# Mutating an antibody Fv against a Nitrospira DsrE family protein

The target is a DsrE family protein from Nitrospira sp. KM1: MSKKIAVVITEDPTKSHRPVEALRIALGLCAGDHDTSVVLLGKSSVLVGEDIDDVVDVDILEKCRPSLARLGVPFFVESGSETLRLQNRFLVTGKDPLEIRTFLASVDQAIIFS

The starting Fv, numbered sequentially along each chain: VH: QVQLVQSGAEVKKPGSSVKVSCKASGGSFKKFAISWVRQAPGQGLEWMGSIIISFGDTNYAQKFQGRVTITADESTSTAYMELSSLRSEDTAVYYCARIFGQYLDHWGQGTLVTVSS VL: DIQMTQSPSSVSASVGDRVTITCRASQGIGYYLNWYQQKPGKAPKLLIYAADDLASGVPSRFSGSGSGTDFTLTISSLQPEDFATYYCQQNYSGYTFGQGTKVEIK

Co-folded model of the target and the binder:
Amino acid sequence: MSKKIAVVITEDPTKSHRPVEALRIALGLCAGDHDTSVVLLGKSSVLVGEDIDDVVDVDILEKCRPSLARLGVPFFVESGSETLRLQNRFLVTGKDPLEIRTFLASVDQAIIFS
Amino acid sequence: QVQLVQSGAEVKKPGSSVKVSCKASGGSFKKFAISWVRQAPGQGLEWMGSIIISFGDTNYAQKFQGRVTITADESTSTAYMELSSLRSEDTAVYYCARIFGQYLDHWGQGTLVTVSS
Amino acid sequence: DIQMTQSPSSVSASVGDRVTITCRASQGIGYYLNWYQQKPGKAPKLLIYAADDLASGVPSRFSGSGSGTDFTLTISSLQPEDFATYYCQQNYSGYTFGQGTKVEIK
């Protein structure tokens, strides 16, 4: 049964392996025929940026990113945060904190990686 | 190839509503995000709002908040934009466009909506 | 909503001229800035994305620069097919357009 799922990532990807692990899980949820989105909080927006050299498990990240982009996974980021240069292939939408809470309340499940 | 085909021109009276359709082909519609942009005669482009179809997630320009509703029907691969409480200044060509990553890569042909009494 | 202000509103220029169009955002938008070209009766066409990345099939005489609040589109040597209206568009929050710059034959 298809579900609408949000994977929420809060940790700094340059200091923890868990952000990249969360993206792998998001890709697996897409393979399980779920509608999957990713919410990037704090410094985790680097995961969809051009400069990922310092990300922990960058080799795994580079394998995941093309599939997440091809599958049209929406990424939601905090509006007014970092002015990172984003990879053009990612669907990225800014949301303020209230909009993020509203979005997360609307999905079937939120899975938080903090 | 992605193609977006819009419904035909409409003439409306002030105070009424209009609903413009945008039928997509050449891709997996539920994975699309669609933006609506209008252009009054002799004027510039004006973004109205967008929808991420798989989540029904809408985002509306502040100017149109409360008057615009953007929806999608996956079974017919069609997005819709409805604008209510029409005024003469709403006379414009209305475009749908697919959001690809960070930009609008495929545009519909446009739908002229004329609001006159 | 983020306001985008283009300058100038129009440019009168000759084939071969260098044309520069500027766009200012009401707040910092990083590199989240696109440029579109529109000819009369046609839907807009993407030229530049991410402030300075040339879209596929767009001639190299077009270039973009800037980040933050101030952005520039440059046409290094204007061609007859470049007479059109040009729009900047931010995609940091929503998809707000500038008011346009019409490039006309002198």

All structures and changes in binding reported here are computed, not measured.

## Trial 1: light-chain Y92→A

In CDR-L3, Y92 packs against target G80 and hydrogen-bonds to the backbone of G80 and S81. Following Y92→A, predicted binding is essentially unaltered. The alanine makes no lasting contact, which suggests the tyrosine contributes little overall. The starting design remains the incumbent.

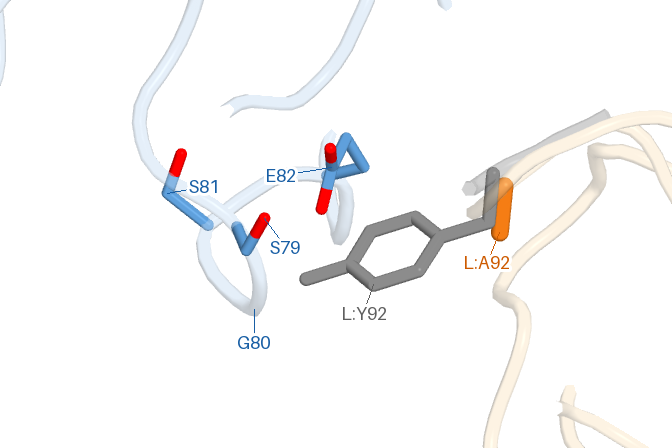
Light-chain Y92→A beside target S79 to E82, with the old side chain gray, the new one orange and the target blue. The close-ups each come from a single predicted structure, whose polar contacts are dashed; only those that persist from model to model count as bonds in the text.

## Trial 2: heavy-chain I99→F

I99, in CDR-H3, only grazes target L91. Basically, I99→F pushes predicted binding downward, and it is dropped. The phenylalanine finds no stable target contact, and its bulk may fit the base of the loop poorly.

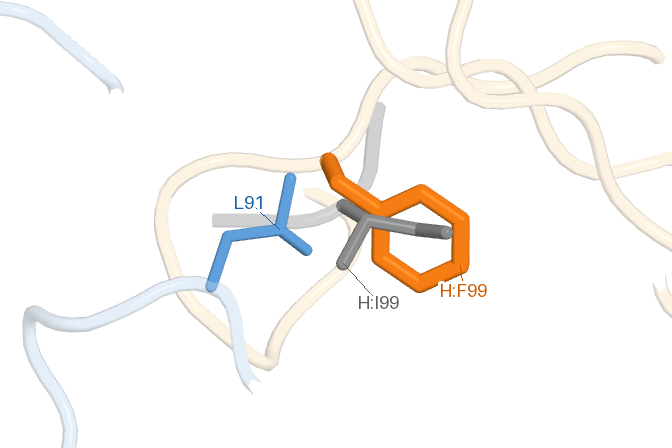
Heavy-chain I99→F near target L91.

## Trial 3: heavy-chain F55→L

F55, in CDR-H2, nestles against target K4, D35, T36, S37, P74, F103 and V107. Computed for F55→L: much weaker binding, so the incumbent stays.

Leucine keeps part of this packing, reaches target F76 and bonds to K4 through its backbone, but loses T36 and V107. Heavy-chain I52, S54 and Q102 also lose contacts. A broad aromatic ring seems necessary to fill this site and seat the surrounding loops.

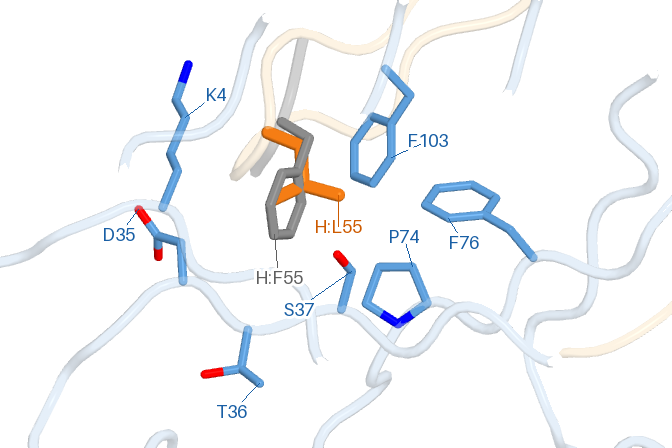
Heavy-chain F55→L among target K4, D35, T36, S37, P74, F76 and F103.

## Trial 4: light-chain G30→L/Y31→W

In CDR-L1, G30 brushes target T83 and Y31 lies against target R85. If G30→L/Y31→W is applied, binding is predicted to stay about flat. Leucine packs against T83, while tryptophan offers R85 another aromatic face, probably doing the tyrosine's job. Neither is kept.

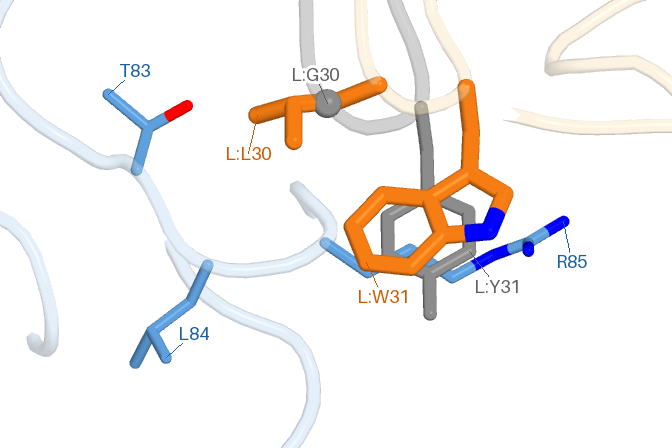
Light-chain G30→L/Y31→W beside target T83, L84 and R85.

## Trial 5: light-chain Y32→N

Y32, also in CDR-L1, hydrogen-bonds to the backbone of target L84 and packs against L86. Predicted binding with Y32→N improves, making this the new incumbent. The asparagine only skims target T83 and L86, so the contacts do not explain the gain. Perhaps a smaller residue lets this target loop settle more comfortably.

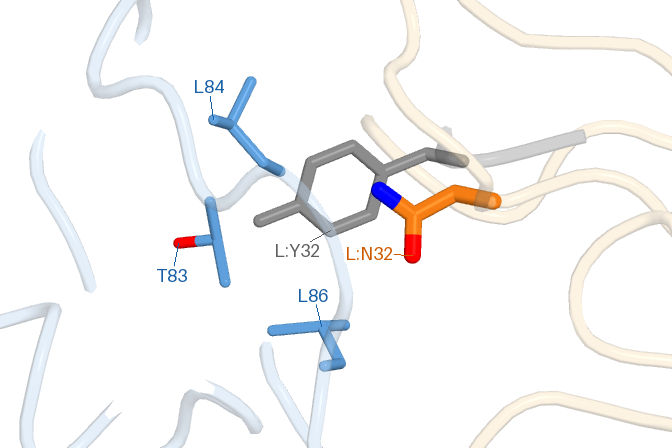
Light-chain Y32→N near target T83, L84 and L86.

## Trial 6: heavy-chain I52→T

I52, in CDR-H2, rests on a hydrophobic patch formed by target P74, F76 and L91. In the I52→T variant, the binder's modelled hold is weaker. Threonine retains only P74, and is probably too small and polar to cover the patch. Isoleucine stays.

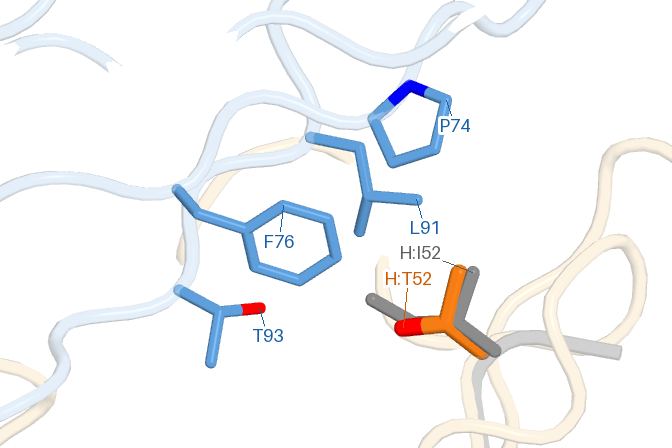
Heavy-chain I52→T facing target P74, F76, L91 and T93.

## Trial 7: heavy-chain I52→L/S54→E

I52 covers that same patch, while S54 packs against target D35 and bonds to target K4 through its own backbone. Following I52→L/S54→E, predicted binding is sharply reduced, and the pair is discarded.

The variant cannot be placed reliably on the target, so its contacts are unknown. Glutamate might be repelled by D35, but the effects of the two mutations cannot be separated.

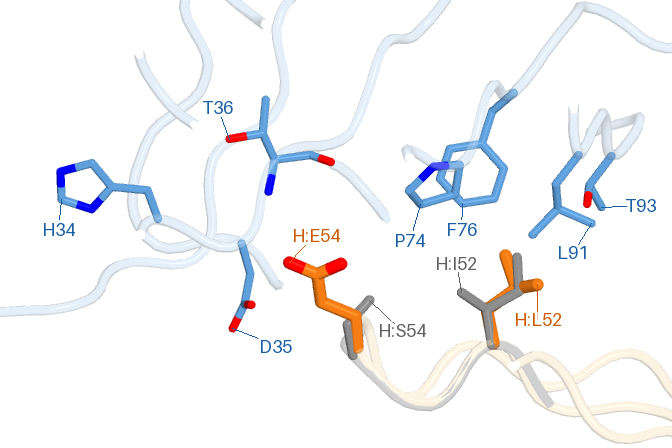
Heavy-chain I52→L/S54→E laid onto the earlier design's pose, near target H34 to T36, P74, F76 and L91.

## Trial 8: heavy-chain G101→D/light-chain Y92→N

Heavy-chain G101, in CDR-H3, lightly contacts target N88 through L91, and light-chain Y92 now bonds to the backbone of target S81. Basically, G101→D/Y92→N pushes predicted binding far downward. The incumbent stands.

Aspartate packs against target N88 and R89, heavy-chain Q102 loses its packing on N88, and the asparagine just grazes target T83. Crowding where glycine sat is plausible, although neither mutation is tested alone.

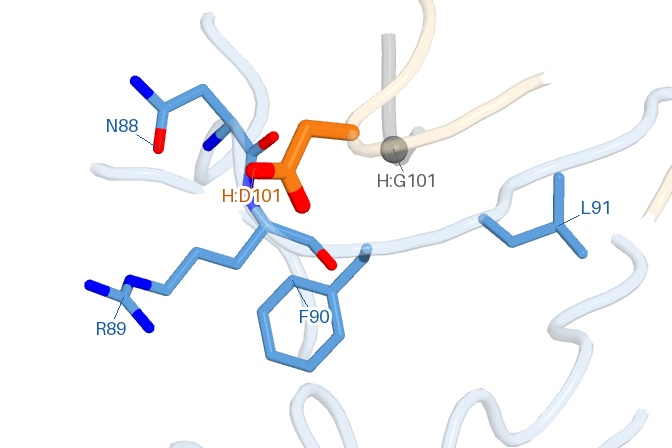
Heavy-chain G101→D against target N88, R89, F90 and L91.

## Trial 9: heavy-chain D57→L/light-chain Y31→K

Heavy-chain D57, in CDR-H2, forms a salt bridge with target K95 and packs against F76. Light-chain Y31 rests on target R85. Computed for D57→L/Y31→K: far weaker binding, so neither is adopted.

No trustworthy binding pose emerges. Leucine cannot form the salt bridge, and lysine would put a positive charge beside R85. Either could be responsible.

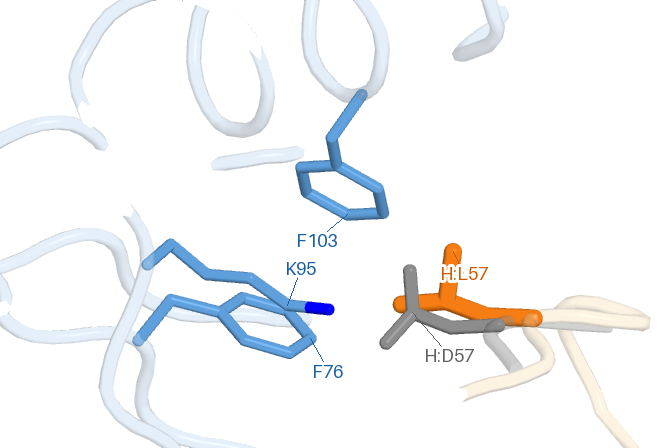
Heavy-chain D57→L with target F76, K95 and F103.

## Trial 10: heavy-chain I52→L/light-chain Y92→R

Heavy-chain I52 spans target P74, F76 and L91, and light-chain Y92 bonds to the backbone of target S81. If I52→L/Y92→R is applied, binding is expected to go down steeply. The pair is dropped.

Leucine misses L91, while arginine drifts over target E78, E82 and their neighbors without forming a salt bridge. Heavy-chain D57 and Q102 lose packing too. Poorer fit at either mutated site could contribute.

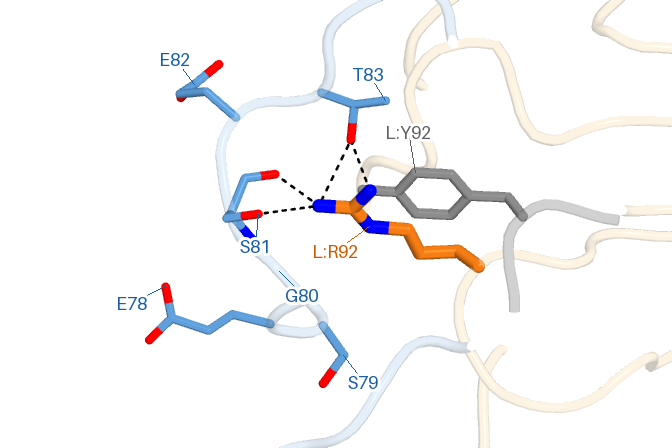
Light-chain Y92→R over target E78 to T83.

## Trial 11: light-chain Y49→A

Y49 is a framework residue that leans on target N88. Predicted binding with Y49→A holds roughly steady. Alanine hardly reaches N88, and light-chain D53 loses its salt bridge to target R85, so neither contact appears essential. With nothing gained, the tyrosine stays.

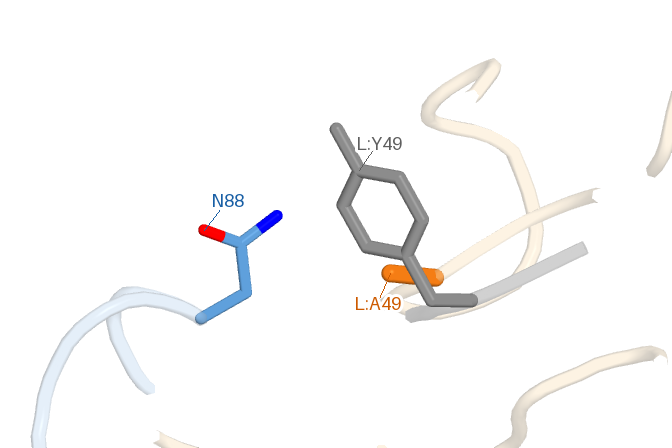
Light-chain Y49→A beside target N88.

## Trial 12: heavy-chain K30→Y

K30, in CDR-H1, packs against target D35 and forms a salt bridge with it, despite the like charge of target K4 nearby. In the K30→Y variant, the modelled hold is much weaker. Tyrosine makes no persistent contact, suggesting that the charge pair is an important anchor. Lysine is retained.

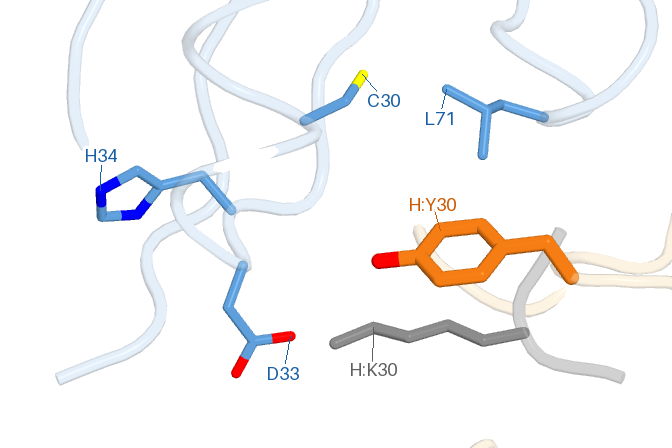
Heavy-chain K30→Y, with the old binder laid onto the new pose, near target C30, D33, H34 and L71.

## Trial 13: light-chain Y92→A/S93→K

In CDR-L3, Y92 bonds to the backbone of target S81, while S93 has no regular partner. Following Y92→A/S93→K, predicted binding is enhanced. This becomes the incumbent, carrying Y32→N with it.

A92 makes a backbone-to-backbone hydrogen bond with target G94, K93 forms a salt bridge with target E99, and heavy-chain F55 picks up target I5. Since Y92→A was neutral in the starting design, the lysine is a likely contributor, though the two may work together.

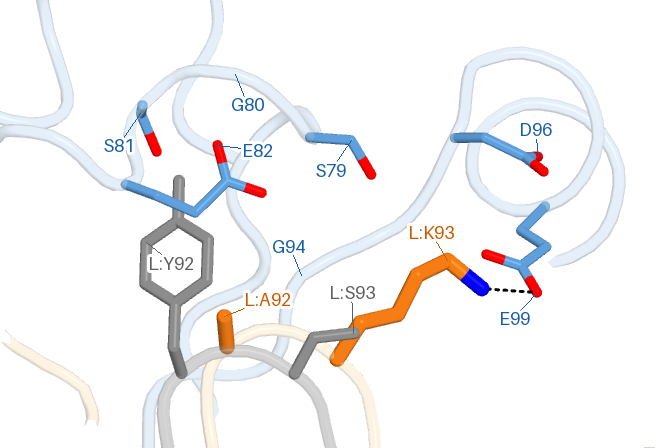
Light-chain Y92→A/S93→K near target S79 to E82, G94, D96 and E99.

## Trial 14: light-chain K93→F

K93 pairs with target E99. Basically, K93→F pushes predicted binding downward, so the lysine stays.

Phenylalanine packs against target G80 instead, and heavy-chain F100 gains target R89. Along with the salt bridge go the backbone bonds from light-chain A92 to target G94 and light-chain A50 to target R85, plus the heavy-chain F55 contact with target I5. The charge pair may help hold the wider interface in position.

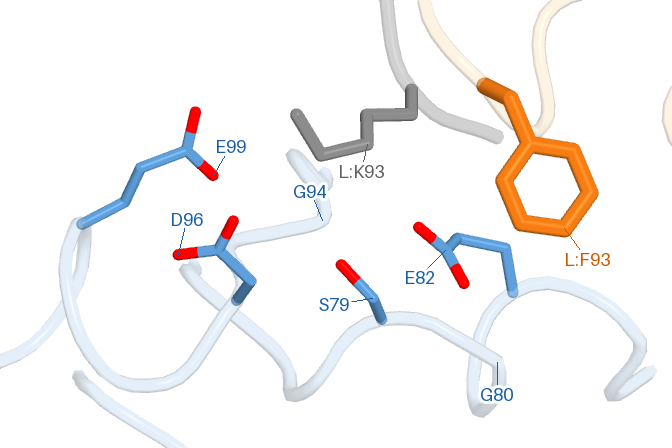
Light-chain K93→F near target S79, G80, E82, G94, D96 and E99.

## Trial 15: heavy-chain I52→L/light-chain G28→T

Heavy-chain I52 sits on target P74, F76 and L91, while light-chain G28, in CDR-L1, brushes target E82. Computed for I52→L/G28→T: weaker binding. The incumbent is unchanged.

Threonine still only brushes E82. Leucine again misses L91, and heavy-chain F55 loses target I5. Every variant containing I52→L fares worse, hinting that isoleucine's shape matters, though leucine is never tested alone.

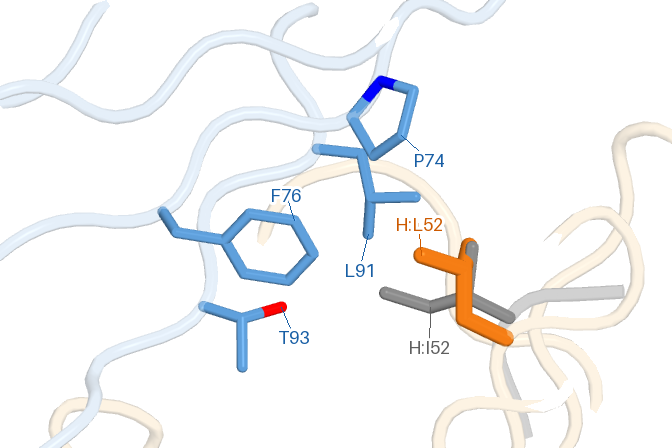
Heavy-chain I52→L facing target P74, F76, L91 and T93.

## Trial 16: heavy-chain D57→S/light-chain N32→F

Heavy-chain D57 pairs with target K95 and packs against F76. Light-chain N32 skims target E82 and L86. If D57→S/N32→F is applied, binding is predicted to fall a long way, and both are rejected.

Serine only grazes target K95 and F103. Phenylalanine packs against E82 and L86, but heavy-chain I52, F55 and Q102 each lose some packing. The missing salt bridge, the return of a ring at light-chain position 32, or both may be the cause.

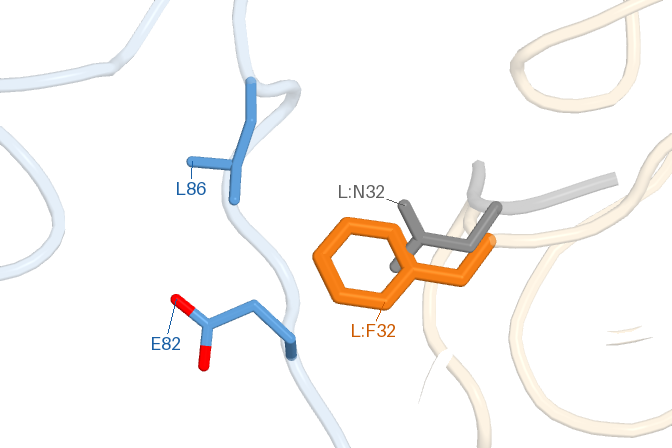
Light-chain N32→F beside target E82 and L86.

## Trial 17: light-chain Y31→V

Y31 lies against target R85. Predicted binding with Y31→V worsens, and the tyrosine stays.

Valine still packs against R85, while light-chain A92 trades its backbone bond with target G94 for packing on E82. Because tryptophan was tolerated alongside G30→L, an aromatic face probably suits this arginine better than a small aliphatic group.

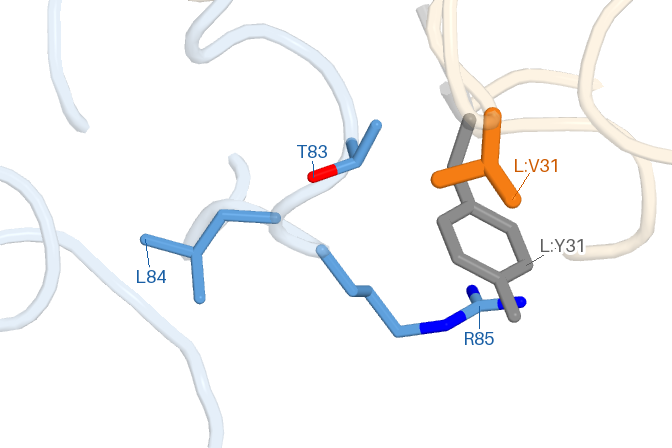
Light-chain Y31→V beside target T83, L84 and R85.

## What this target wants from a binder

The best design comes from trial 13. It carries light-chain Y32→N/Y92→A/S93→K, has a confidently modelled interface and is predicted to bind better than the start.

Its sequence is: VH: QVQLVQSGAEVKKPGSSVKVSCKASGGSFKKFAISWVRQAPGQGLEWMGSIIISFGDTNYAQKFQGRVTITADESTSTAYMELSSLRSEDTAVYYCARIFGQYLDHWGQGTLVTVSS VL: DIQMTQSPSSVSASVGDRVTITCRASQGIGYNLNWYQQKPGKAPKLLIYAADDLASGVPSRFSGSGSGTDFTLTISSLQPEDFATYYCQQNAKGYTFGQGTKVEIK

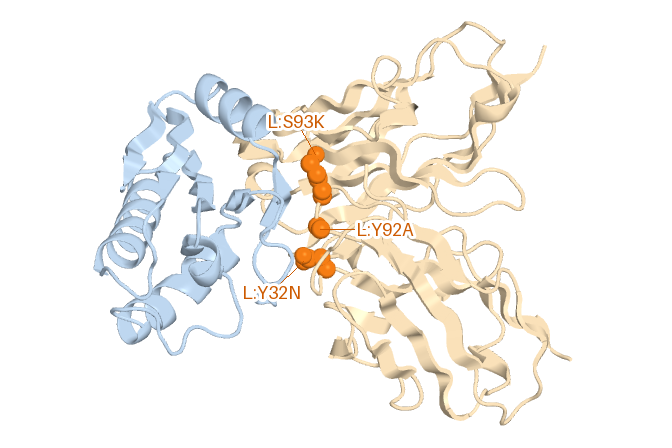
The whole final complex, with the target pale blue, the binder pale orange and side chains that differ from the start as orange spheres.

The predictions favor a well-fitted hydrophobic center in CDR-H2: an aromatic ring at heavy-chain F55, reaching from target D35 to F103 and V107, and isoleucine at heavy-chain 52, covering target P74, F76 and L91.

Around it, they favor complementary charges. Heavy-chain K30 pairs with target D35, and light-chain K93 with target E99. Heavy-chain D57 with target K95 also looks worth keeping, though it was only changed alongside other mutations.

Elsewhere on the light chain, the predictions favor an aromatic residue at 31 against target R85 and asparagine over tyrosine at 32. Alanine suffices at 92, and the ring at 49 appears dispensable.

They argue against shrinking heavy-chain 52 or 55, replacing the paired lysines with aromatics, or adding bulk at heavy-chain 99. More tentatively, they disfavor acidic residues at heavy-chain 54 and 101.